# An Antibody Fv Against a DUF2267 Domain Protein: A Study in Side-Chain Choice

The target is a DUF2267 domain-containing protein from an unclassified member of the Nitrospirota.

Target sequence: MKYDDFAQFVKERTRFRSDEDANRAISSVIELLGQRISSSQAVDIAAALPPEVRPYLMQRVQTPEAEPFALEKFLSAVGERTGVDRAAAGEQARAVLSVVGEWLPREELRDTLAQLPNEMRGFFEWMKKAA

Starting antibody, heavy and light variable domains: VH: EVQLVESGGGLIQPGGSLRLSCVVSGFTVSKSIMSWIRQAPGKGLEWVSVIIPDGFTLYADSVKGRFTISRDSSQNTLYLQMNSLRAEDTAVYYCARKRRGFDAWGQGTLVTVSS VL: DIQMTQSPSPLSASVGDRVTITCQASQDIKNKLNWYQQKPGKAPKLLIHDANKLQAGVPSRFSGSGSGTDFTFTISSLQPEDIATYYCQQDYDVPTTFGGGTKVEIK

Computed backbone of the complex, before any changes:
Amino acid sequence: MKYDDFAQFVKERTRFRSDEDANRAISSVIELLGQRISSSQAVDIAAALPPEVRPYLMQRVQTPEAEPFALEKFLSAVGERTGVDRAAAGEQARAVLSVVGEWLPREELRDTLAQLPNEMRGFFEWMKKAA
Amino acid sequence: EVQLVESGGGLIQPGGSLRLSCVVSGFTVSKSIMSWIRQAPGKGLEWVSVIIPDGFTLYADSVKGRFTISRDSSQNTLYLQMNSLRAEDTAVYYCARKRRGFDAWGQGTLVTVSS
Amino acid sequence: DIQMTQSPSPLSASVGDRVTITCQASQDIKNKLNWYQQKPGKAPKLLIHDANKLQAGVPSRFSGSGSGTDFTFTISSLQPEDIATYYCQQDYDVPTTFGGGTKVEIK
Repeated sequence: MKYDDFAQFVKERTRFRSDEDANRAISSVIELLGQRISSSQAVDIAAALPPEVRPYLMQRVQTPEAEPFALEKFLSAVGERTGVDRAAAGEQARAVLSVVGEWLPREELRDTLAQLPNEMRGFFEWMKKAA
Repeated sequence: EVQLVESGGGLIQPGGSLRLSCVVSGFTVSKSIMSWIRQAPGKGLEWVSVIIPDGFTLYADSVKGRFTISRDSSQNTLYLQMNSLRAEDTAVYYCARKRRGFDAWGQGTLVTVSS
Repeated sequence: DIQMTQSPSPLSASVGDRVTITCQASQDIKNKLNWYQQKPGKAPKLLIHDANKLQAGVPSRFSGSGSGTDFTFTISSLQPEDIATYYCQQDYDVPTTFGGGTKVEIK
């Protein structure tokens, strides 16, 4: 599984000013996802994702207590990290999470969704189309 | 058929070093989440370390800084380098594959750390 | 770290008995609980993953239930070959941790 392919799929789903900005959105969304799921789930899904994003996902393991936060706080944090407004942060989160959902094994996606608030599940559900 | 075969255990003095090997057939080590799990004689199971594909390694606090998990993709082999061994490291060491739980285990290799 | 408490330990029962082992996690682990069987001198064998999913090839007399913090493992009719120590394991947080084990013996 190659990062360049992952990043290309993300860039096809929303507009970025540069490759650097796309990479920042990917790392920011992956890091925040890792903070919202359990550390064992982060380890499990890291095996399915490109090596380049694994450090961001695995920060959760270095801070072992999950901080359960709602969708609005998730998106606000994305916007702060990427320097965009709430609407654009939503588009970036959806672009990244939809690619994650397409690349995860079915059972890992199910377990990840079970740990997330219901309003976040739609960000991945679109990712299960096509194949 | 899935097989995991550990080797490299033995008797060693405190402060010594050993390298454990786990030769795998039936699946690819470098594409798998692999762990070492140990069991002191007459005691329960304790997770020691994990390595993920292309990836991160994690260690139990009790072994961090002393043990190193690694693999050799060409030989389909998992390793555990154990340095600065202590009496409390005495255990049977298992290698295991993690999928939905640890669904494949070797038979284990005994490490005894004693003066 | 998540602590896993098993009971009873040990357990004696007769062939044909229904055997129940419980496992309690120190925090909510969802359904991320696995059960293993270990016979003397052998490696553990995974029986049940994700609280209630039976591994392929495992006899149907074994079952699991529960979620959150309280989990139950059941052998519906104990057989002589079921003499072993049984372990629960949480797979919710790193480090993954095991219960203390329940040794099942025949009376």

Every structure and every verdict on binding below was computed; nothing was measured in the laboratory. Residues are numbered sequentially along each chain.

## 1. Heavy Phe56Tyr/heavy Leu58Val/light Lys32Asn

The first design made three changes to the starting antibody. In the second heavy-chain loop (CDR-H2), Phe56 lay against the target's Arg54 and Met58, and Leu58 lay against its Val61. In the first light-chain loop (CDR-L1), Lys32 formed a salt bridge with the target's Asp111. Tyrosine added a hydroxyl to the ring at 56, valine shortened the side chain at 58, and asparagine removed the charge at 32.

This design was predicted to bind far worse, so the starting antibody remained the current lead. The new side chains could not be placed reliably against the target, which leaves no new contacts to compare. Asparagine cannot form a salt bridge with Asp111, and that may have contributed, but the three changes cannot be separated.

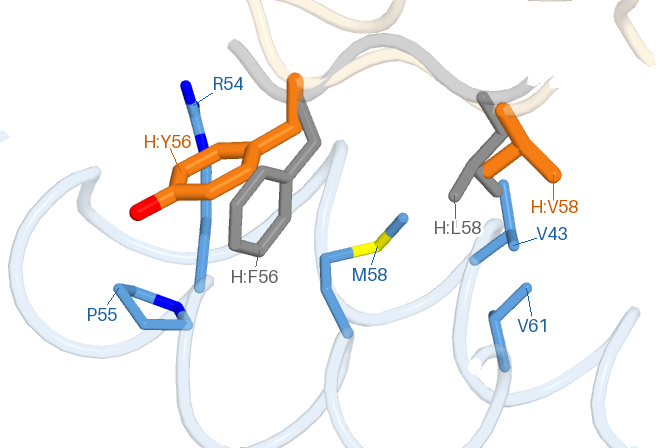
Heavy Phe56Tyr and Leu58Val near target residues Arg54, Met58 and Val61, with the old side chains in gray, the new ones in orange and the target in blue. These views use one predicted model apiece and draw its polar contacts as dashes; the description keeps to bonds found in a majority of the models.

## 2. Heavy Arg100Met/light Val94Glu

Two changes were made to the same lead. Arg100, in the third heavy-chain loop (CDR-H3), formed salt bridges with the target's Glu108 and Asp111, although the target's Arg110, of like charge, was also close. Val94, in the third light-chain loop (CDR-L3), packed against the target's Ser39 and Val61 and hydrogen-bonded to Ser39 through its backbone. Methionine exchanged a positive charge for a nonpolar chain, while glutamate did the reverse, putting a negative charge in place of a small nonpolar group.

Predicted affinity decreased sharply, and the lead did not change. Again, neither new side chain had a dependable position in the model. The likely reason is a mismatch of polarity: methionine cannot pair with the acidic residues, and a charged group is poorly suited to packing on Val61. How much each change cost is unknown.

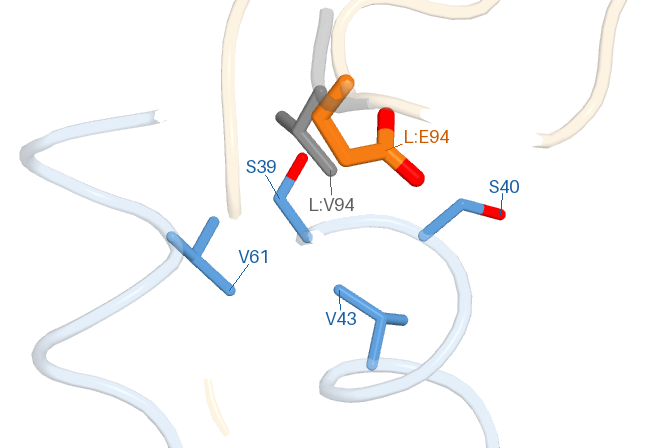
Light Val94Glu beside target residues Ser39, Ser40, Val43 and Val61.

## 3. Heavy Gly55Tyr/heavy Phe56Asn/light Val94His

This design returned to two positions already tried and added a third. Heavy Gly55, in CDR-H2, had no steady contact with the target. Its neighbor Phe56 covered the target's Arg54 and Met58, and light Val94 had the contacts with Ser39 and Val61 described above.

The design came out behind in the prediction, and the lead stayed in place. Tyr55 still made no steady contact. Asn56 kept Met58 but lost Arg54. His94 kept the backbone hydrogen bond to Ser39, added one from its side chain, and packed on Ser39, Ser40 and Val43, but no longer on Val61. The light chain therefore gained polar contacts without an overall benefit. One plausible cost is asparagine, which is smaller and more polar than phenylalanine and so covers Met58 less well.

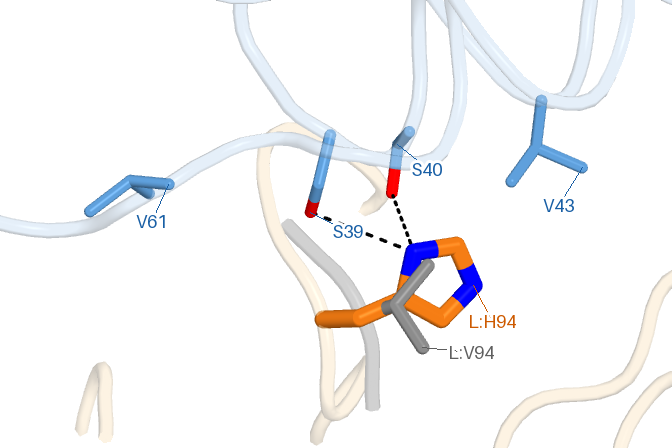
Light Val94His beside target residues Ser39, Ser40, Val43 and Val61.

## 4. Heavy Ser30Gly/light Asp93Glu

Heavy Ser30, in the first heavy-chain loop (CDR-H1), had no steady contact with the target. Light Asp93, in CDR-L3, was busy: its side chain hydrogen-bonded to both the backbone and the side chain of the target's Ser39, and it formed a salt bridge with Arg60. The changes removed the side chain at 30 and lengthened the acidic one at 93.

The design was predicted to bind better and became the current lead. Glu93 kept all of the earlier interactions and also packed on Ser38. Elsewhere, heavy Lys98 gained a hydrogen bond to the target's Ser40. Glutamate has the same charge as aspartate on a longer chain, which probably allowed the extra contact. Gly30 still touched nothing, but its share of the gain was not tested separately.

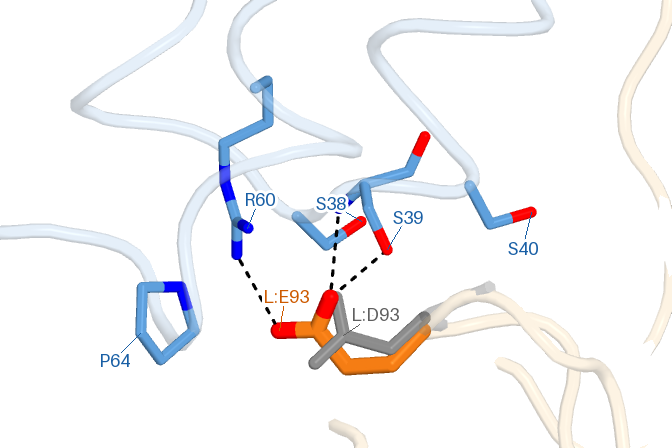
Light Asp93Glu near target residues Ser38, Ser39, Ser40, Arg60 and Pro64.

## 5. Light Tyr92Lys

A single change was made to the new lead. Light Tyr92, in CDR-L3, packed on the target's Ser38, hydrogen-bonded to it through the backbone, and formed a backbone-to-backbone hydrogen bond with Ser40. Lysine replaced an aromatic ring with a flexible, positively charged chain.

Predicted affinity decreased, and the lead was kept. Lys92 retained every one of those contacts, so they do not explain the loss. The only new feature nearby was unfavorable: light Glu93 now lay close to the target's Glu65, which has the same charge. Loss of the broad aromatic surface may also have mattered, though this is an inference.

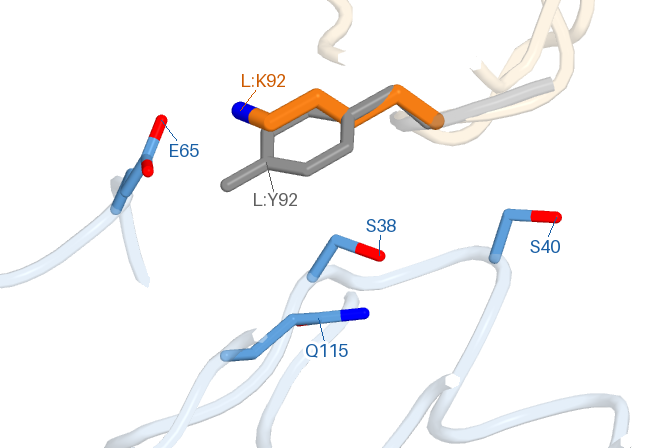
Light Tyr92Lys near target residues Ser38, Ser40, Glu65 and Gln115.

## 6. Heavy Leu58Phe/light Asp91Lys

Heavy Leu58 packed on the target's Val61. Light Asp91, in CDR-L3, hydrogen-bonded to Ser40 through both its backbone and its side chain, but sat close to the target's Asp44, a like charge. The changes enlarged the nonpolar group at 58 and reversed the charge at 91.

The design was predicted to bind worse, and the lead was retained. Phe58 reached Met58 as well as Val61. Lys91 kept only the backbone hydrogen bond and formed no salt bridge with Asp44 in the model. Heavy Ile52 lost its contact with Ala46, and heavy Lys98 lost its hydrogen bond to Ser40. The bulkier ring may have disturbed its neighbors, but the two changes were not tested apart.

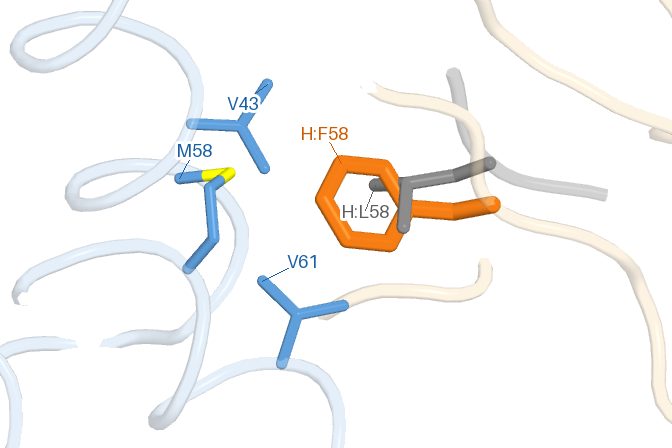
Heavy Leu58Phe beside target residues Val43, Met58 and Val61.

## 7. Heavy Gly101His

Heavy Gly101 sat in CDR-H3, next to Arg100, without a steady contact of its own. Histidine gave this position a sizeable side chain.

The design came out ahead in the prediction and became the current lead. The contacts do not show why. His101 touched nothing steadily, and two salt bridges disappeared: heavy Arg100 with Glu108, and light Lys32 with Asp111. Glycine is the most flexible residue, so its replacement may have steadied the loop, but that is only a possibility.

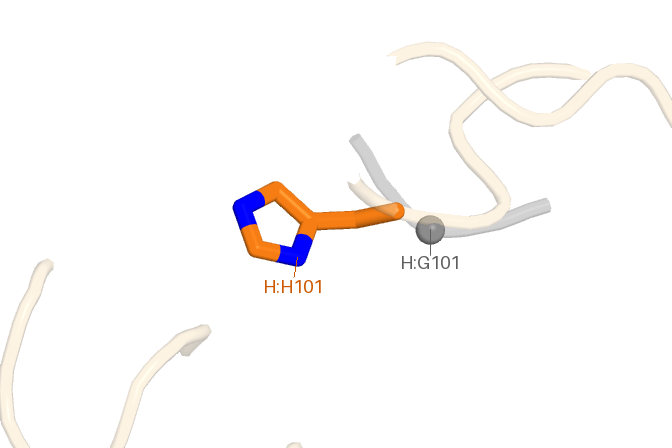
Heavy Gly101His, with no target residue close enough to be drawn.

## 8. Heavy Val29Ile/heavy Phe56Leu

Heavy Val29, in CDR-H1, had no steady contact with the target. Heavy Phe56 still covered Arg54 and Met58. Isoleucine was a slight enlargement at 29, and leucine exchanged an aromatic group for a smaller, branched one at 56.

The prediction showed about the same affinity, and the lead was not replaced. Leu56 kept both of its partners. Heavy Leu58 gained Met58, light Lys32 regained its salt bridge with Asp111, and light Glu93 packed on Ser38, while heavy Ile52 lost Ala46. Leucine and phenylalanine are both nonpolar, which probably explains why either could cover Met58.

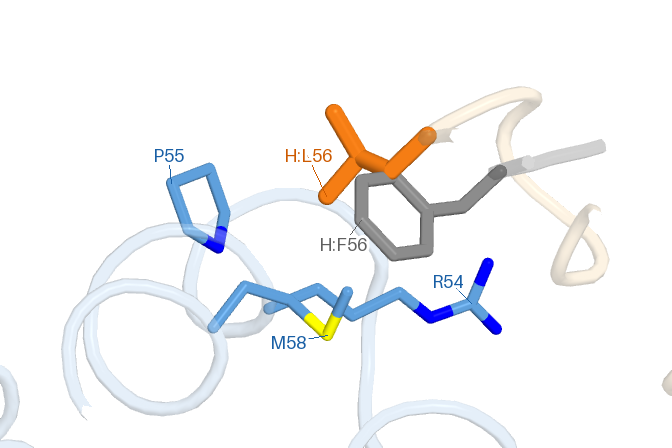
Heavy Phe56Leu against target residues Arg54, Pro55 and Met58.

## 9. Heavy Asp54Gly/heavy Phe56Leu/light Asp91Ser

Heavy Asp54, in CDR-H2, packed on the target's Pro51 and Arg54 and, in the current lead, formed a salt bridge with Arg54. Phe56 and light Asp91 had the contacts already described. Glycine removed the side chain at 54, leucine again replaced the ring at 56, and serine removed the charge at 91.

Predicted affinity was essentially unchanged, so the lead stayed. Gly54 only grazed Arg54. Leu56 covered Arg54, Pro55 and Met58, and Ser91 kept the backbone hydrogen bond to Ser40 but not the one from the side chain. Heavy Ile52 and Leu58 both gained Met58, and light Lys32 regained Asp111. The added nonpolar contacts may have offset the lost polar ones.

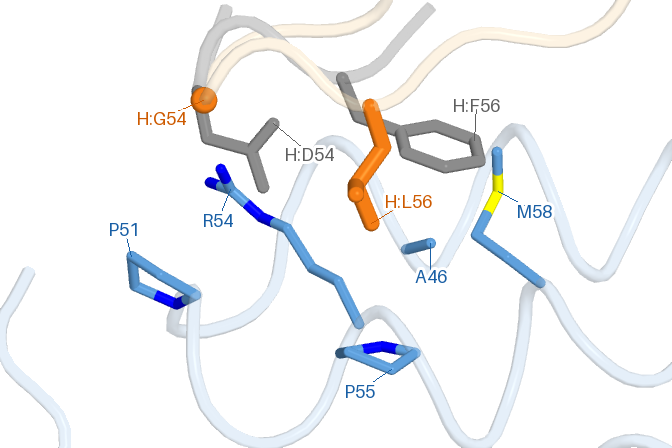
Heavy Asp54Gly and Phe56Leu near target residues Pro51, Arg54, Pro55 and Met58.

## 10. Heavy Gly55Asp

Heavy Gly55, in CDR-H2, still had no steady contact with the target. Aspartate gave it a short, negatively charged side chain.

The design was predicted to bind about as well as the lead, which remained in place. Asp55 made no steady contact either, and the only gain was packing of heavy Ile33 on the target's Asp44. With no partner for the new charge, a neutral result is unsurprising.

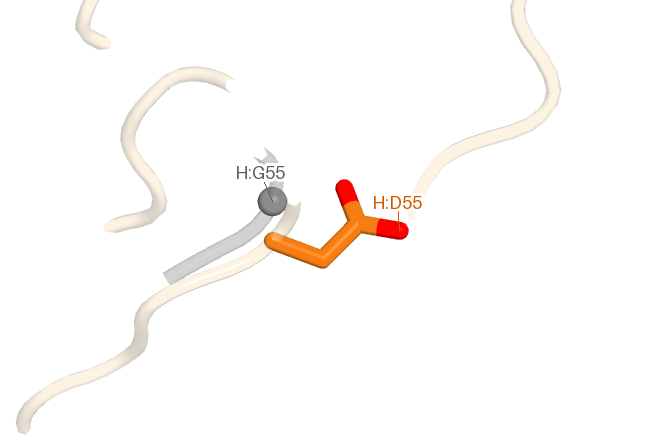
Heavy Gly55Asp, with no target residue close enough to be drawn.

## 11. Heavy Val29Ile

This design tested the CDR-H1 change by itself. Val29 had no steady contact with the target, and isoleucine is only slightly larger.

No real difference in affinity was predicted, and the lead held. Ile29 also made no steady contact, and nothing changed elsewhere. Such a small nonpolar exchange away from the target would be expected to matter little.

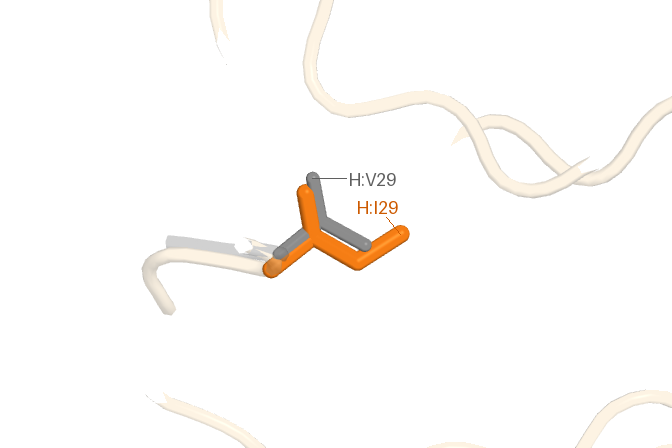
Heavy Val29Ile, with no target residue close enough to be drawn.

## 12. Heavy Val29Ile/heavy Gly55Asp/heavy Phe56Leu

Three familiar changes were now combined. Val29 and Gly55 had no steady contacts, and Phe56 packed on Arg54 and Met58.

Together they were predicted to bind better, and this design became the current lead. Ile29 and Asp55 remained without contacts, and Leu56 kept Arg54 and Met58. Around them, heavy Ile52 and Leu58 both reached Met58, and light Lys32 recovered its salt bridge with Asp111, while heavy Asp54 lost its salt bridge with Arg54. Fuller nonpolar cover of Met58 is a reasonable explanation, but similar gains had accompanied a neutral result before. The benefit belongs to the combination, not to any one change.

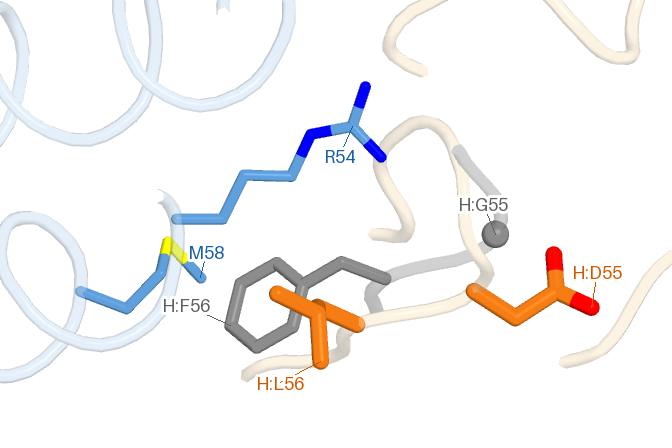
Heavy Gly55Asp and Phe56Leu near target residues Arg54 and Met58.

## 13. Heavy Leu56Tyr

Leu56, now part of the lead, packed on the target's Arg54 and Met58. Tyrosine brought back an aromatic ring, this time with a hydroxyl.

Predicted affinity decreased, and the lead was kept. Tyr56 still touched both residues, and heavy Asp54 regained its salt bridge with Arg54, but heavy Ile52 lost Met58. The likely reason is that tyrosine is larger and more polar than leucine, and so fits less well among nonpolar neighbors.

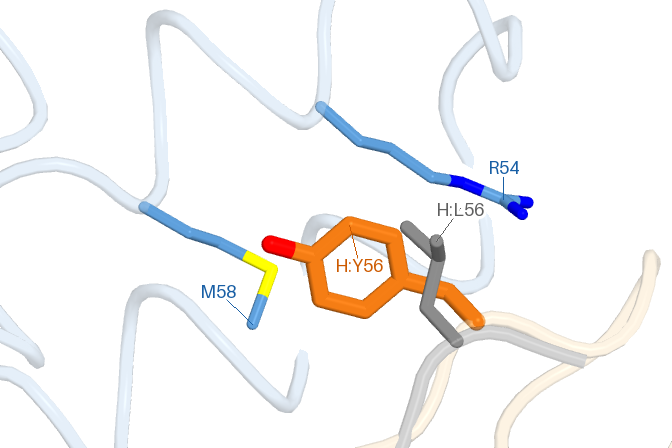
Heavy Leu56Tyr against target residues Arg54 and Met58.

## 14. Heavy Ile52Phe

Heavy Ile52, in CDR-H2, packed on the target's Ala46, Ala47 and Met58. Phenylalanine kept the nonpolar character but took up more room.

The design was predicted to bind far worse, and the lead was unchanged. Phe52 packed on Val43 instead and lost all three earlier partners. Heavy Ile33 and Pro53 lost Ala47, and Pro53 also lost its backbone hydrogen bond to Arg54. A regained salt bridge between heavy Arg100 and Glu108 did not compensate. The ring was probably too large for the space that isoleucine had filled.

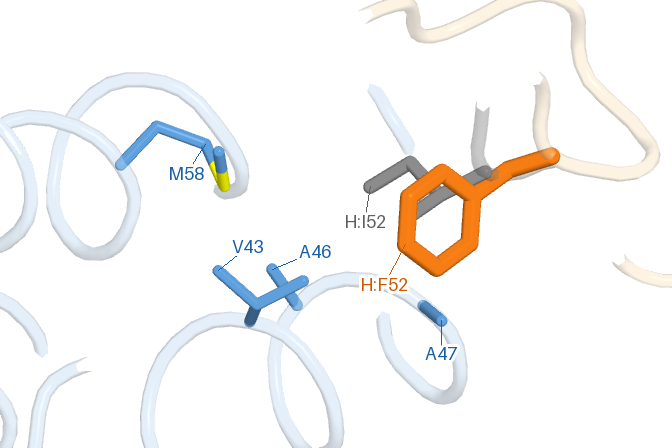
Heavy Ile52Phe near target residues Val43, Ala46, Ala47 and Met58.

## 15. Heavy Leu56Phe/heavy Lys98Arg

Leu56 packed on Arg54 and Met58. Heavy Lys98, in CDR-H3, formed a salt bridge with the target's Asp44 and a hydrogen bond to Ser40. One change restored the ring at 56, and the other exchanged one positive side chain for a larger one.

The design came out behind in the prediction, leaving the lead as it was. Phe56 covered Arg54, Pro55 and Met58, and Arg98 kept the salt bridge but lost the hydrogen bond. Heavy Ile52 lost Met58, and Leu58 lost both Met58 and Val61, although Ile33 and Ile52 gained Val43. The larger side chains may have shifted the nonpolar packing; which one was responsible is unresolved.

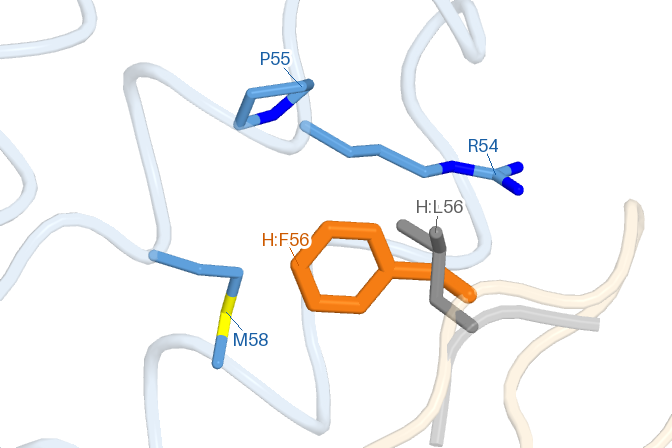
Heavy Leu56Phe against target residues Arg54, Pro55 and Met58.

## The best design

The best design overall was the one from section 12. It differs from the starting antibody by heavy Val29Ile/Ser30Gly/Gly55Asp/Phe56Leu/Gly101His and light Asp93Glu, and it is predicted to bind far better.

Final antibody, heavy and light variable domains: VH: EVQLVESGGGLIQPGGSLRLSCVVSGFTIGKSIMSWIRQAPGKGLEWVSVIIPDDLTLYADSVKGRFTISRDSSQNTLYLQMNSLRAEDTAVYYCARKRRHFDAWGQGTLVTVSS VL: DIQMTQSPSPLSASVGDRVTITCQASQDIKNKLNWYQQKPGKAPKLLIHDANKLQAGVPSRFSGSGSGTDFTFTISSLQPEDIATYYCQQDYEVPTTFGGGTKVEIK

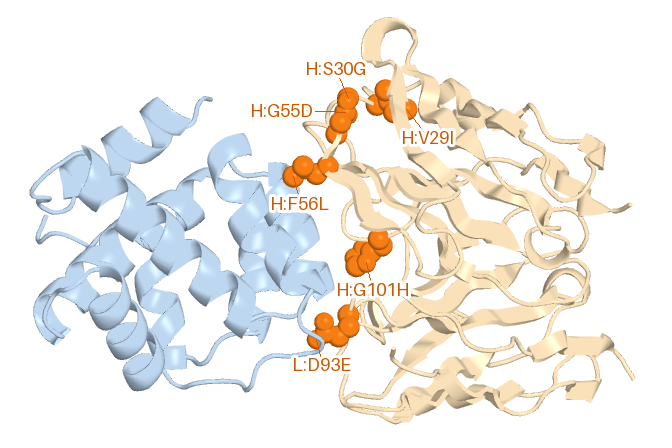
The whole final complex, with the target in pale blue, the antibody in pale orange and the side chains that differ from the start as orange spheres.

## What this target wants from a binder

The predictions favor a nonpolar heavy-chain surface over the target's Ala46, Ala47, Met58 and Val61, formed by Ile33, Ile52, Pro53, Leu56 and Leu58. Position 52 calls for a compact aliphatic side chain, since phenylalanine alone was very costly. Position 56 should be nonpolar: leucine and phenylalanine were close, whereas tyrosine alone was worse. Leucine looks the safest choice at 58, although valine and phenylalanine failed only alongside other changes.

The target's acidic residues, Asp44, Glu107, Glu108 and Asp111, favor positive side chains at heavy 98 and 100 and light 32. The evidence is indirect, because replacements there were never tested alone, and the salt bridge from light Lys32 came and went without tracking the outcome.

In the light chain, residues 91 to 94 hold Ser38, Ser39 and Ser40 through a network of hydrogen bonds, much of it from the backbone. An acidic side chain suits position 93, where it also meets Arg60, and glutamate is the favored form. Tyrosine is preferred to lysine at 92, and a small nonpolar residue is the safer choice at 94.

Positions without contacts can still matter: histidine at heavy 101 helped for reasons the contacts do not reveal, while the changes at heavy 29 and 55 were neutral alone. The main things to avoid are excess bulk at heavy 52, added polarity at heavy 56 and, more tentatively, a negative charge at light 94.